# Mutating a minibinder against ribonuclease P protein

The target is the ribonuclease P protein component from Clostridia.

Target sequence: MNKTVTLKENRQFKKIYSHGTSFVNNLLVLYIQPNNLSINRLGITVNKKIGKAVVRNRVRRLIRESYRLKEMYIDVGYDIIFVSRMRAKDANYHDISSAMHQLLKKAGLIKL

Starting binder, the first template: MKKKKILDIMYKIMSKFLQKFFREFEKISKESGIDDDEDDEEFFEIYFDIMEKPYTKIEKLLQ

Predicted structure:
């Protein structure tokens, strides 16, 4: 990813959850907040209740890969968090990619 | 479809309500002067449990 770095600190997540704008569908929740930077910062949250580590790591990878392939079409200057919903455990790549696109479009962050 | 539009509206209302709840909870924690980062992971687990059930319930009601 060339225009995005990873959110790492819990306080960054808390600020975005508290004050960001959210969008929801059946697979994902999207939180966004302008960051006044020339880059995006991406966070991915997969709740422990979705499954064991193998399941959680798979879901995280699907979300990260979906974002990576869309990055060139996404506006810059936002902190972005995707949270997996419970149904994401059974989702394939195309399901996650479509859900992510829908949310990014609703948020006005994607050009396509 | 009317049900899909209603679902989208309910998502927006519920997410705003849950965010307000989170902000008030965080404010009380800070005013208590107890925790900076000590319970962050547990708090996020609870927050997302709270978030998931209202959404699932709305989806069930609207089929």
């Amino acid at each position: 990813m060339n225009k995005t770095v990873t959110l790492k600190e819990n306080r960054q997540f808390k600020k975005i959850y508290s004050h960001g704008t959210s969008f929801v569908n059946n697979l994902l929740v999207l939180y966004i907040q302008p960051n006044n930077l020339s880059i995006n910062r991406l966070g991915i949250t997969v709740n422990k209740k979705i499954g064991k580590a193998v399941v959680r790591n798979r879901v995280r990878r699907l979300i990260r890969e979906s974002y990576r392939l869309k990055e060139m079409y996404i506006d810059v200057g936002y902190d972005i968090i995707f949270v997996s919903r419970m149904r994401a455990k059974d989702a394939n790549y195309h399901d996650i990619s479509s859900a992510m696109h829908q949310l990014l479009k609703k948020a006005g962050l994607i050009k396509l | 479809m009317k049900k899909k539009k209603i679902l989208d509206i309910m998502y927006k209302i519920m997410s705003k309500f849950l965010q307000k709840f989170f902000r008030e909870f965080e404010k009380i924690s800070k005013e208590s002067g107890i925790d900076d980062d000590e319970d962050d992971e547990e708090f996020f687990e609870i927050y997302f449990d709270i978030m998931e059930k209202p959404y699932t319930k709305i989806e069930k009601l609207l089929q």

All structures and binding outcomes here are computational predictions, not measurements.

## Round 1

We begin with R to Q at position 23, in the binder's first helix. R23 rests against target S18 and H19 and hydrogen-bonds to the S18 backbone. The mutation has a neutral influence on predicted binding, so the template stays. Q23 loses H19 but keeps both S18 contacts, suggesting that arginine's charge is dispensable.

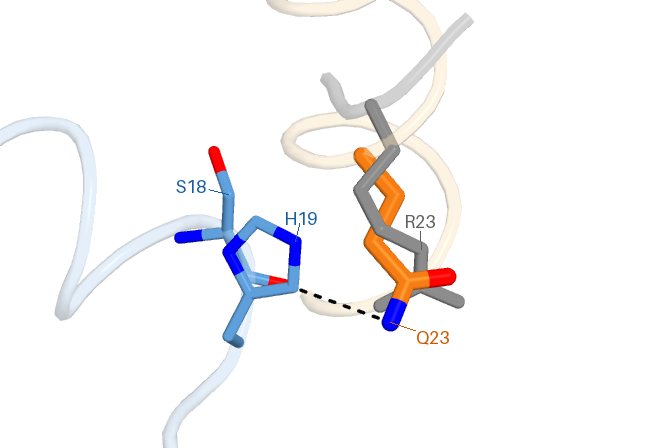
R to Q at position 23 beside target S18 and H19, with the old side chain gray, the new one orange and target residues blue. Each close-up shows one of several predicted models, with close polar atoms joined by dashes; some don't hold up in repeat predictions, and the text doesn't count them.

## Round 2

R to L at position 23 comes with F to V at position 44. R23 contacts target S18 and H19, while F44, in the second helix, lies against target N10, F13, K14 and Y17. For predicted binding, the pair is detrimental. No reliable bound arrangement emerges, and either the lost hydrogen bond or the lost ring could be responsible.

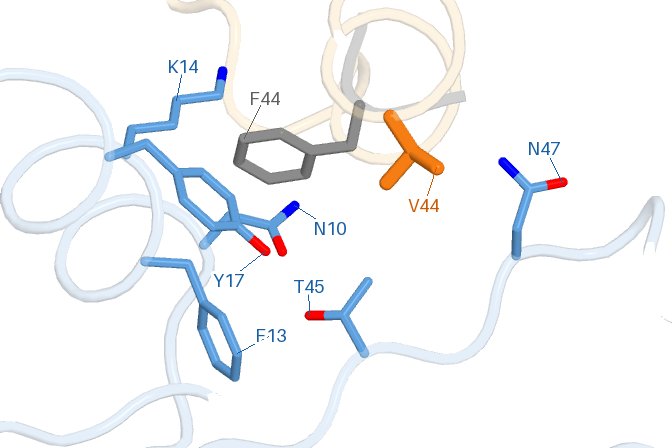
F to V at position 44, with target N10, F13, K14 and Y17.

## Round 3

Q to L at position 19 replaces an amide that hydrogen-bonds to the backbone of target Y17 and G20. If this mutation is introduced, binding is expected to weaken. The binder's placement becomes uncertain. Leucine cannot form those bonds and perhaps gains nothing in exchange.

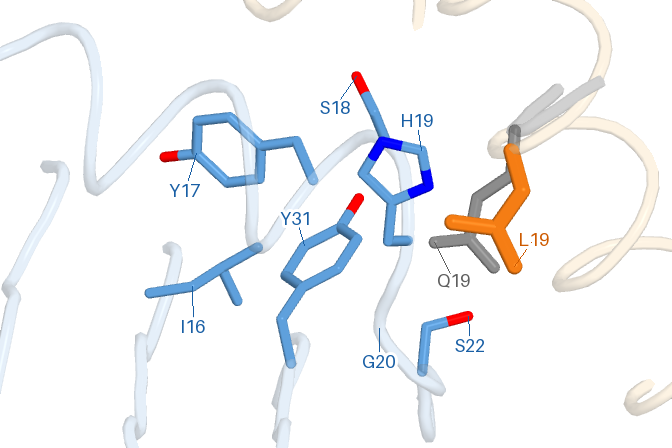
Q to L at position 19, near target Y17, G20 and S22.

## Round 4

E to D at position 26 accompanies M to I at position 51. E26 touches target K14 and hydrogen-bonds to S18; M51 meets target V29. Together, the mutations weaken predicted affinity. Without a dependable complex, aspartate's shorter reach and isoleucine's branching remain only possible causes.

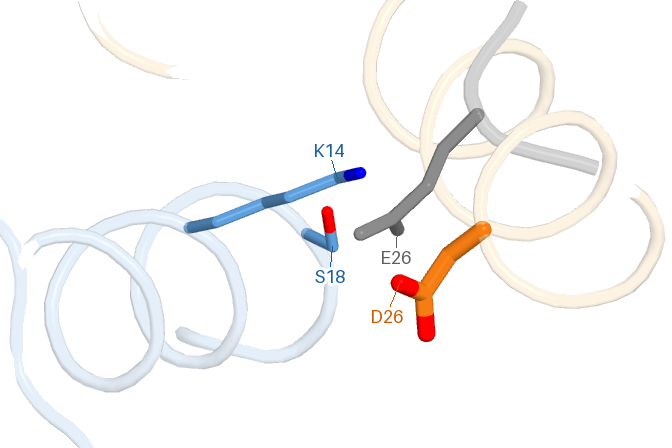
E to D at position 26, with target K14 and S18.

## Round 5

Next come D to Y at position 8 and E to Y at position 41. D8 forms a salt bridge with target K106, whereas E41 has no consistent partner. For this variant, computed affinity declines. The binding geometry is unresolved, but removing two acids may be costly against this lysine-rich surface.

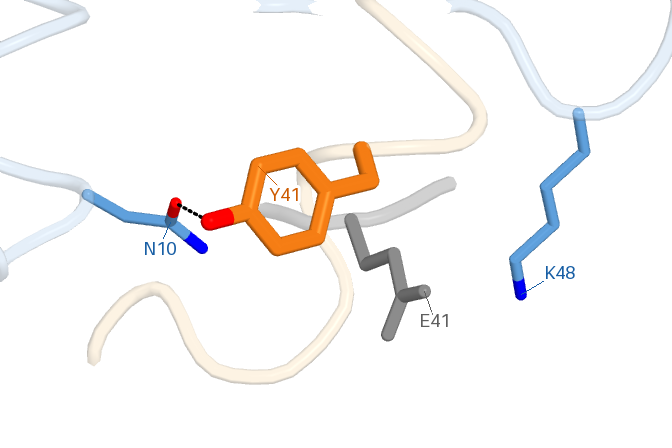
E to Y at position 41, with target N10 and K48.

## Round 6

Q to V at position 19 again removes the amide bonded to target Y17 and G20. Predicted affinity stays about the same, and the template is kept.

V19 touches target S22. Binder M14, S15 and L18 gain contacts with target V24, S22 and V29 respectively, although others, including the bridge to target K106, disappear. These gains may provide compensation that leucine does not.

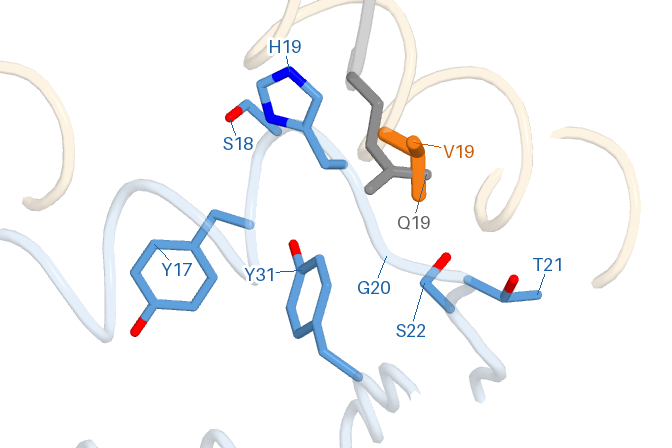
Q to V at position 19, near target Y17, G20 and S22.

## Round 7

R to N at position 23 shortens the residue lying against target S18 and H19. The mutation favors binding in the prediction, and this variant becomes the template.

N23 keeps the bond to the target S18 backbone and adds another hydrogen bond to that serine. Since glutamine is neutral here, the benefit probably comes from where the shorter side chain places its amide.

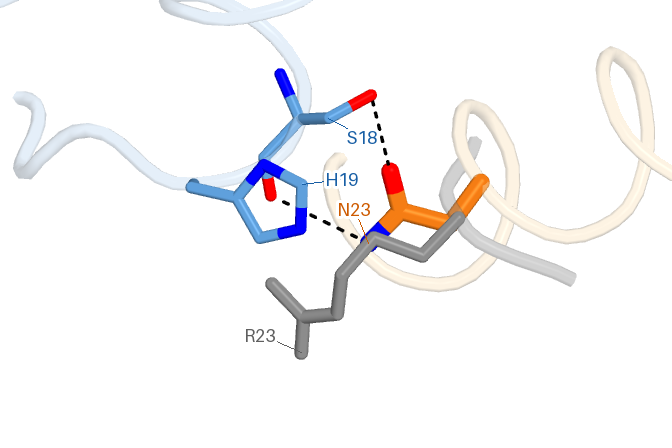
R to N at position 23, with target S18 and H19.

## Round 8

K to D at position 4 is paired with Y to Q at position 55. K4 sits near the like-charged target K106, and Y55 leans on target V24 and R85. The combination is predicted to be detrimental to binding.

D4 only grazes target K106, while Q55 retains tyrosine's partners. The binder shifts, and its Q19 loses hydrogen bonds to the target backbone. Any relief of repulsion seems outweighed, though neither mutation can be singled out.

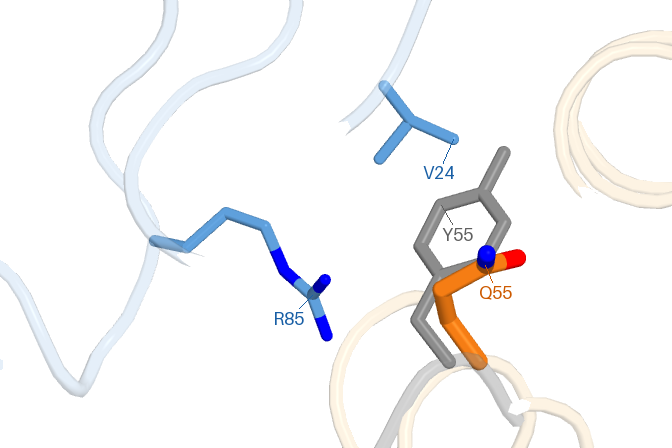
Y to Q at position 55, with target V24 and R85.

## Round 9

Y to F at position 47 joins M to Q at position 51. In the template, Y47 makes only marginal contact with target Y31, and M51 rests on target V29. With both introduced, binding is expected to improve greatly. This becomes the template, retaining N23.

F47 settles against target Y17. Q51 touches target V29 and Y31 and hydrogen-bonds to the latter, while binder N23 and E26 gain hydrogen bonds to target H19. The pair plausibly divides the work, with a nonpolar ring for packing and an amide for bonding, but their separate contributions are unknown.

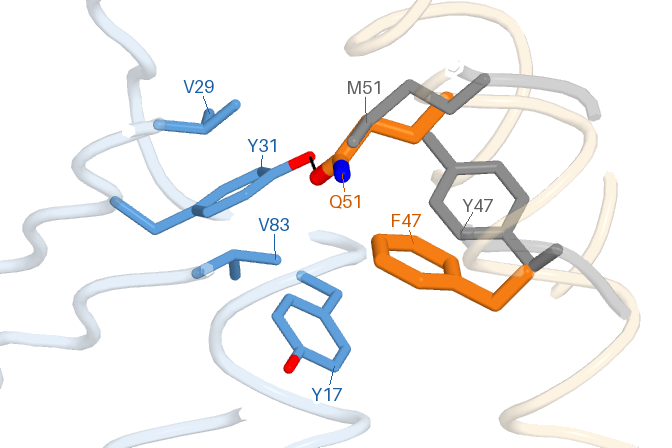
Y to F at position 47 and M to Q at position 51, with target Y17, V29 and Y31.

## Round 10

E to K at position 41 comes with E to D at position 59. In the current template, E41 forms a salt bridge with target K48, and E59 with target R85. The pair sharply weakens predicted affinity.

D59 keeps its bridge, but K41 merely brushes target N10, and binder N23 and E26 lose their bonds to target H19. The charge reversal is the likelier cause.

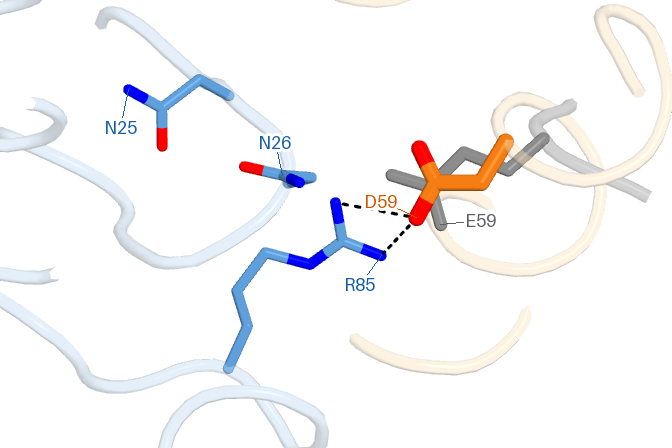
E to D at position 59, with target N25, N26 and R85.

## Round 11

E to K at position 41 now appears alone, replacing the partner of target K48. For this variant, modelled affinity declines steeply.

Again K41 scarcely reaches target N10, and the bonds to target H19 vanish. The reversal is therefore sufficient for a large loss, probably because it exchanges attraction to target K48 for repulsion.

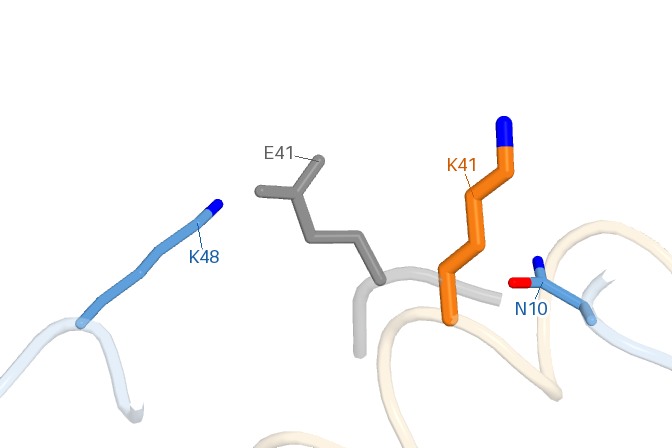
E to K at position 41, with target N10 and K48.

## Round 12

Q to K at position 19 accompanies E to A at position 26. Q19 bonds to the target G20 backbone; E26 touches target S18 and hydrogen-bonds to H19. Predicted affinity goes down substantially.

K19 bonds to the backbone of target H19 and G20, but A26 has no lasting contact, and binder N23 loses its bond to H19. Alanine may be too short and nonpolar to sustain this network, though both mutations could contribute.

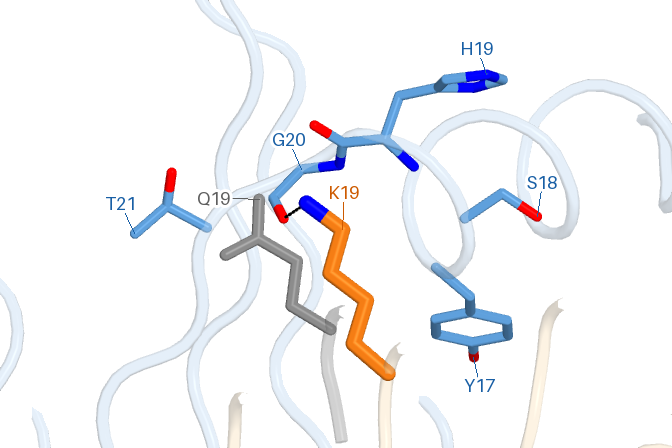
Q to K at position 19, near target Y17, H19 and G20.

## Round 13

Q to K at position 19 returns with D to K at position 35. Q19 bonds to target G20, while D35, in the binder's loop, skims target K14. Together they disfavor predicted binding.

K19 lies against target H19 and G20, bonding to the H19 backbone, and K35 finds no stable partner. Extra positive charge may suit this basic target poorly.

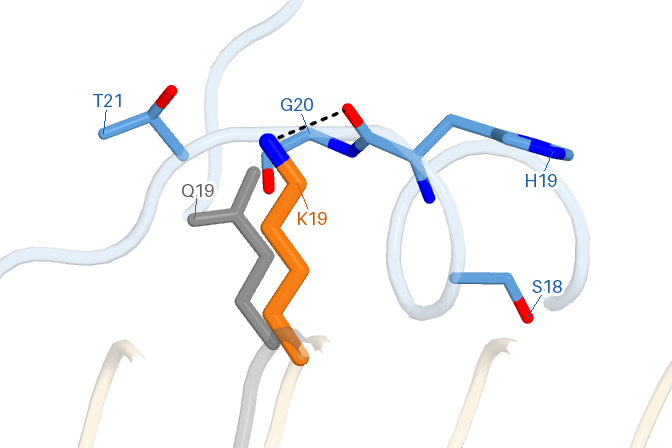
Q to K at position 19, near target S18, H19 and G20.

## Round 14

D to E at position 36 joins E to Y at position 52. D36 hardly meets target K14, whereas E52 touches target R85 and M86, bridging to the first and bonding to the backbone of the second. For predicted binding, the pair is strongly detrimental.

No trustworthy complex results. Losing the well-connected E52 carboxylate seems a likelier cause than lengthening a loop acid, but it is not tested alone.

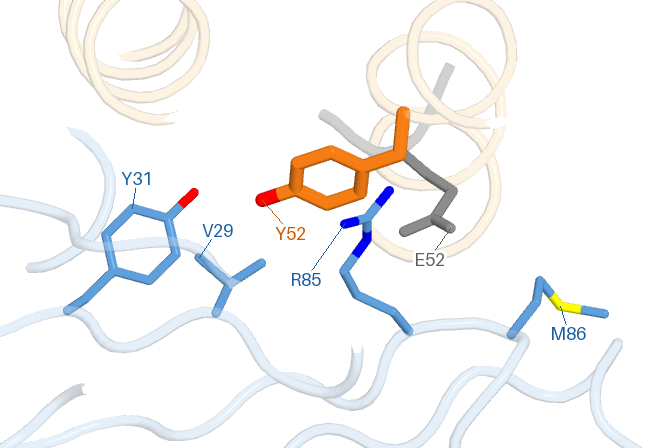
E to Y at position 52, with target V29, Y31, R85 and M86.

## Round 15

Q to K at position 19 is made alone, replacing the amide bonded to target G20. If it is introduced, binding is predicted to weaken.

K19 still touches G20, but its hydrogen bond moves to the target H19 backbone; its charge or length may be unfavorable. The similar outcome in round 13 gives no clear role to position 35, while the larger loss in round 12 suggests that binder E26 matters.

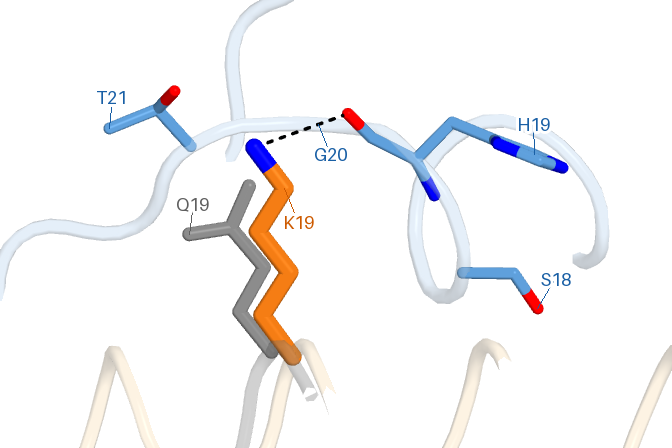
Q to K at position 19, near target H19, G20 and T21.

## Round 16

F to I at position 44 comes with F to L at position 48. F44 contacts target N10, F13, K14 and Y17; F48 contacts target N47, K49, V83 and M86. The pair weakens computed affinity.

I44 retains only target N10 and Y17, and L48 meets target T45 and N47. The smaller side chains apparently cannot cover the surface that the rings span.

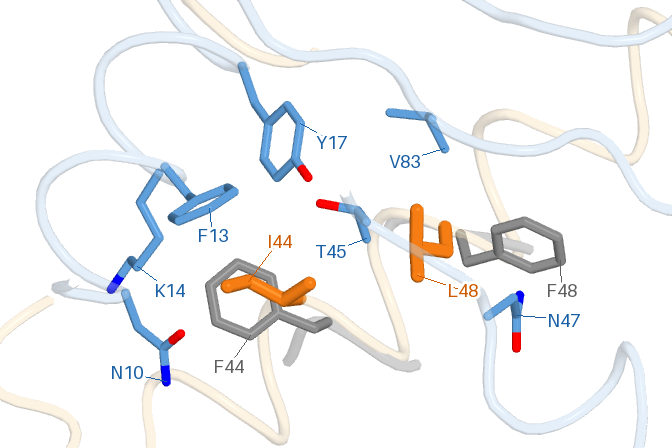
F to I at position 44 and F to L at position 48, with target N10, F13, Y17, N47 and V83.

## What this target wants from a binder

The best design comes from round 9 and is predicted to bind far better than the start. It carries R to N at position 23, Y to F at position 47 and M to Q at position 51.

Final sequence: MKKKKILDIMYKIMSKFLQKFFNEFEKISKESGIDDDEDDEEFFEIFFDIQEKPYTKIEKLLQ

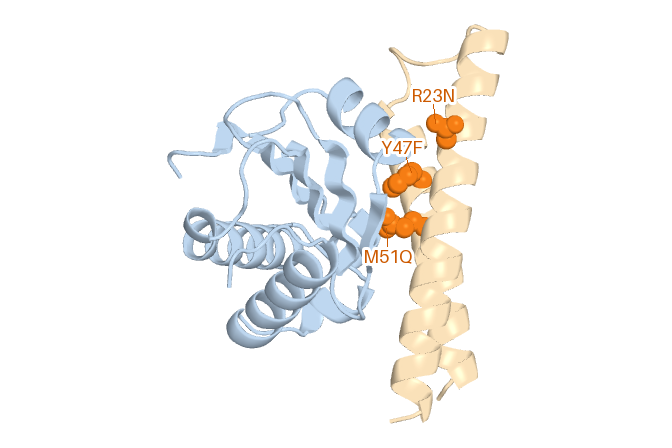
The final complex, with the target pale blue, the binder pale orange and side chains that differ from the start as orange spheres.

The predictions favor an aromatic center on the binder's second helix: F44 and F47 against target Y17, and F48 against target V83 and M86. Nearby, binder Q51 offers an amide to target Y31, and binder Y11 and Y55 cover target V24.

Around this center they favor acids, with binder D8, D40, E41 and D49 facing target K106, K14, K48 and K49 respectively, and binder E52 and E59 facing target R85. Of these, only E41 is tested alone. Along target S18 to G20, they favor hydrogen bonding from binder Q19, N23 and E26, although valine is tolerated at position 19 in the starting design.

The predictions argue against lysine at binder position 41 and lysine or leucine at 19. Less certainly, because the evidence comes from paired mutations, they also discourage shrinking the rings at 44 and 48 or removing the glutamates at 26 and 52.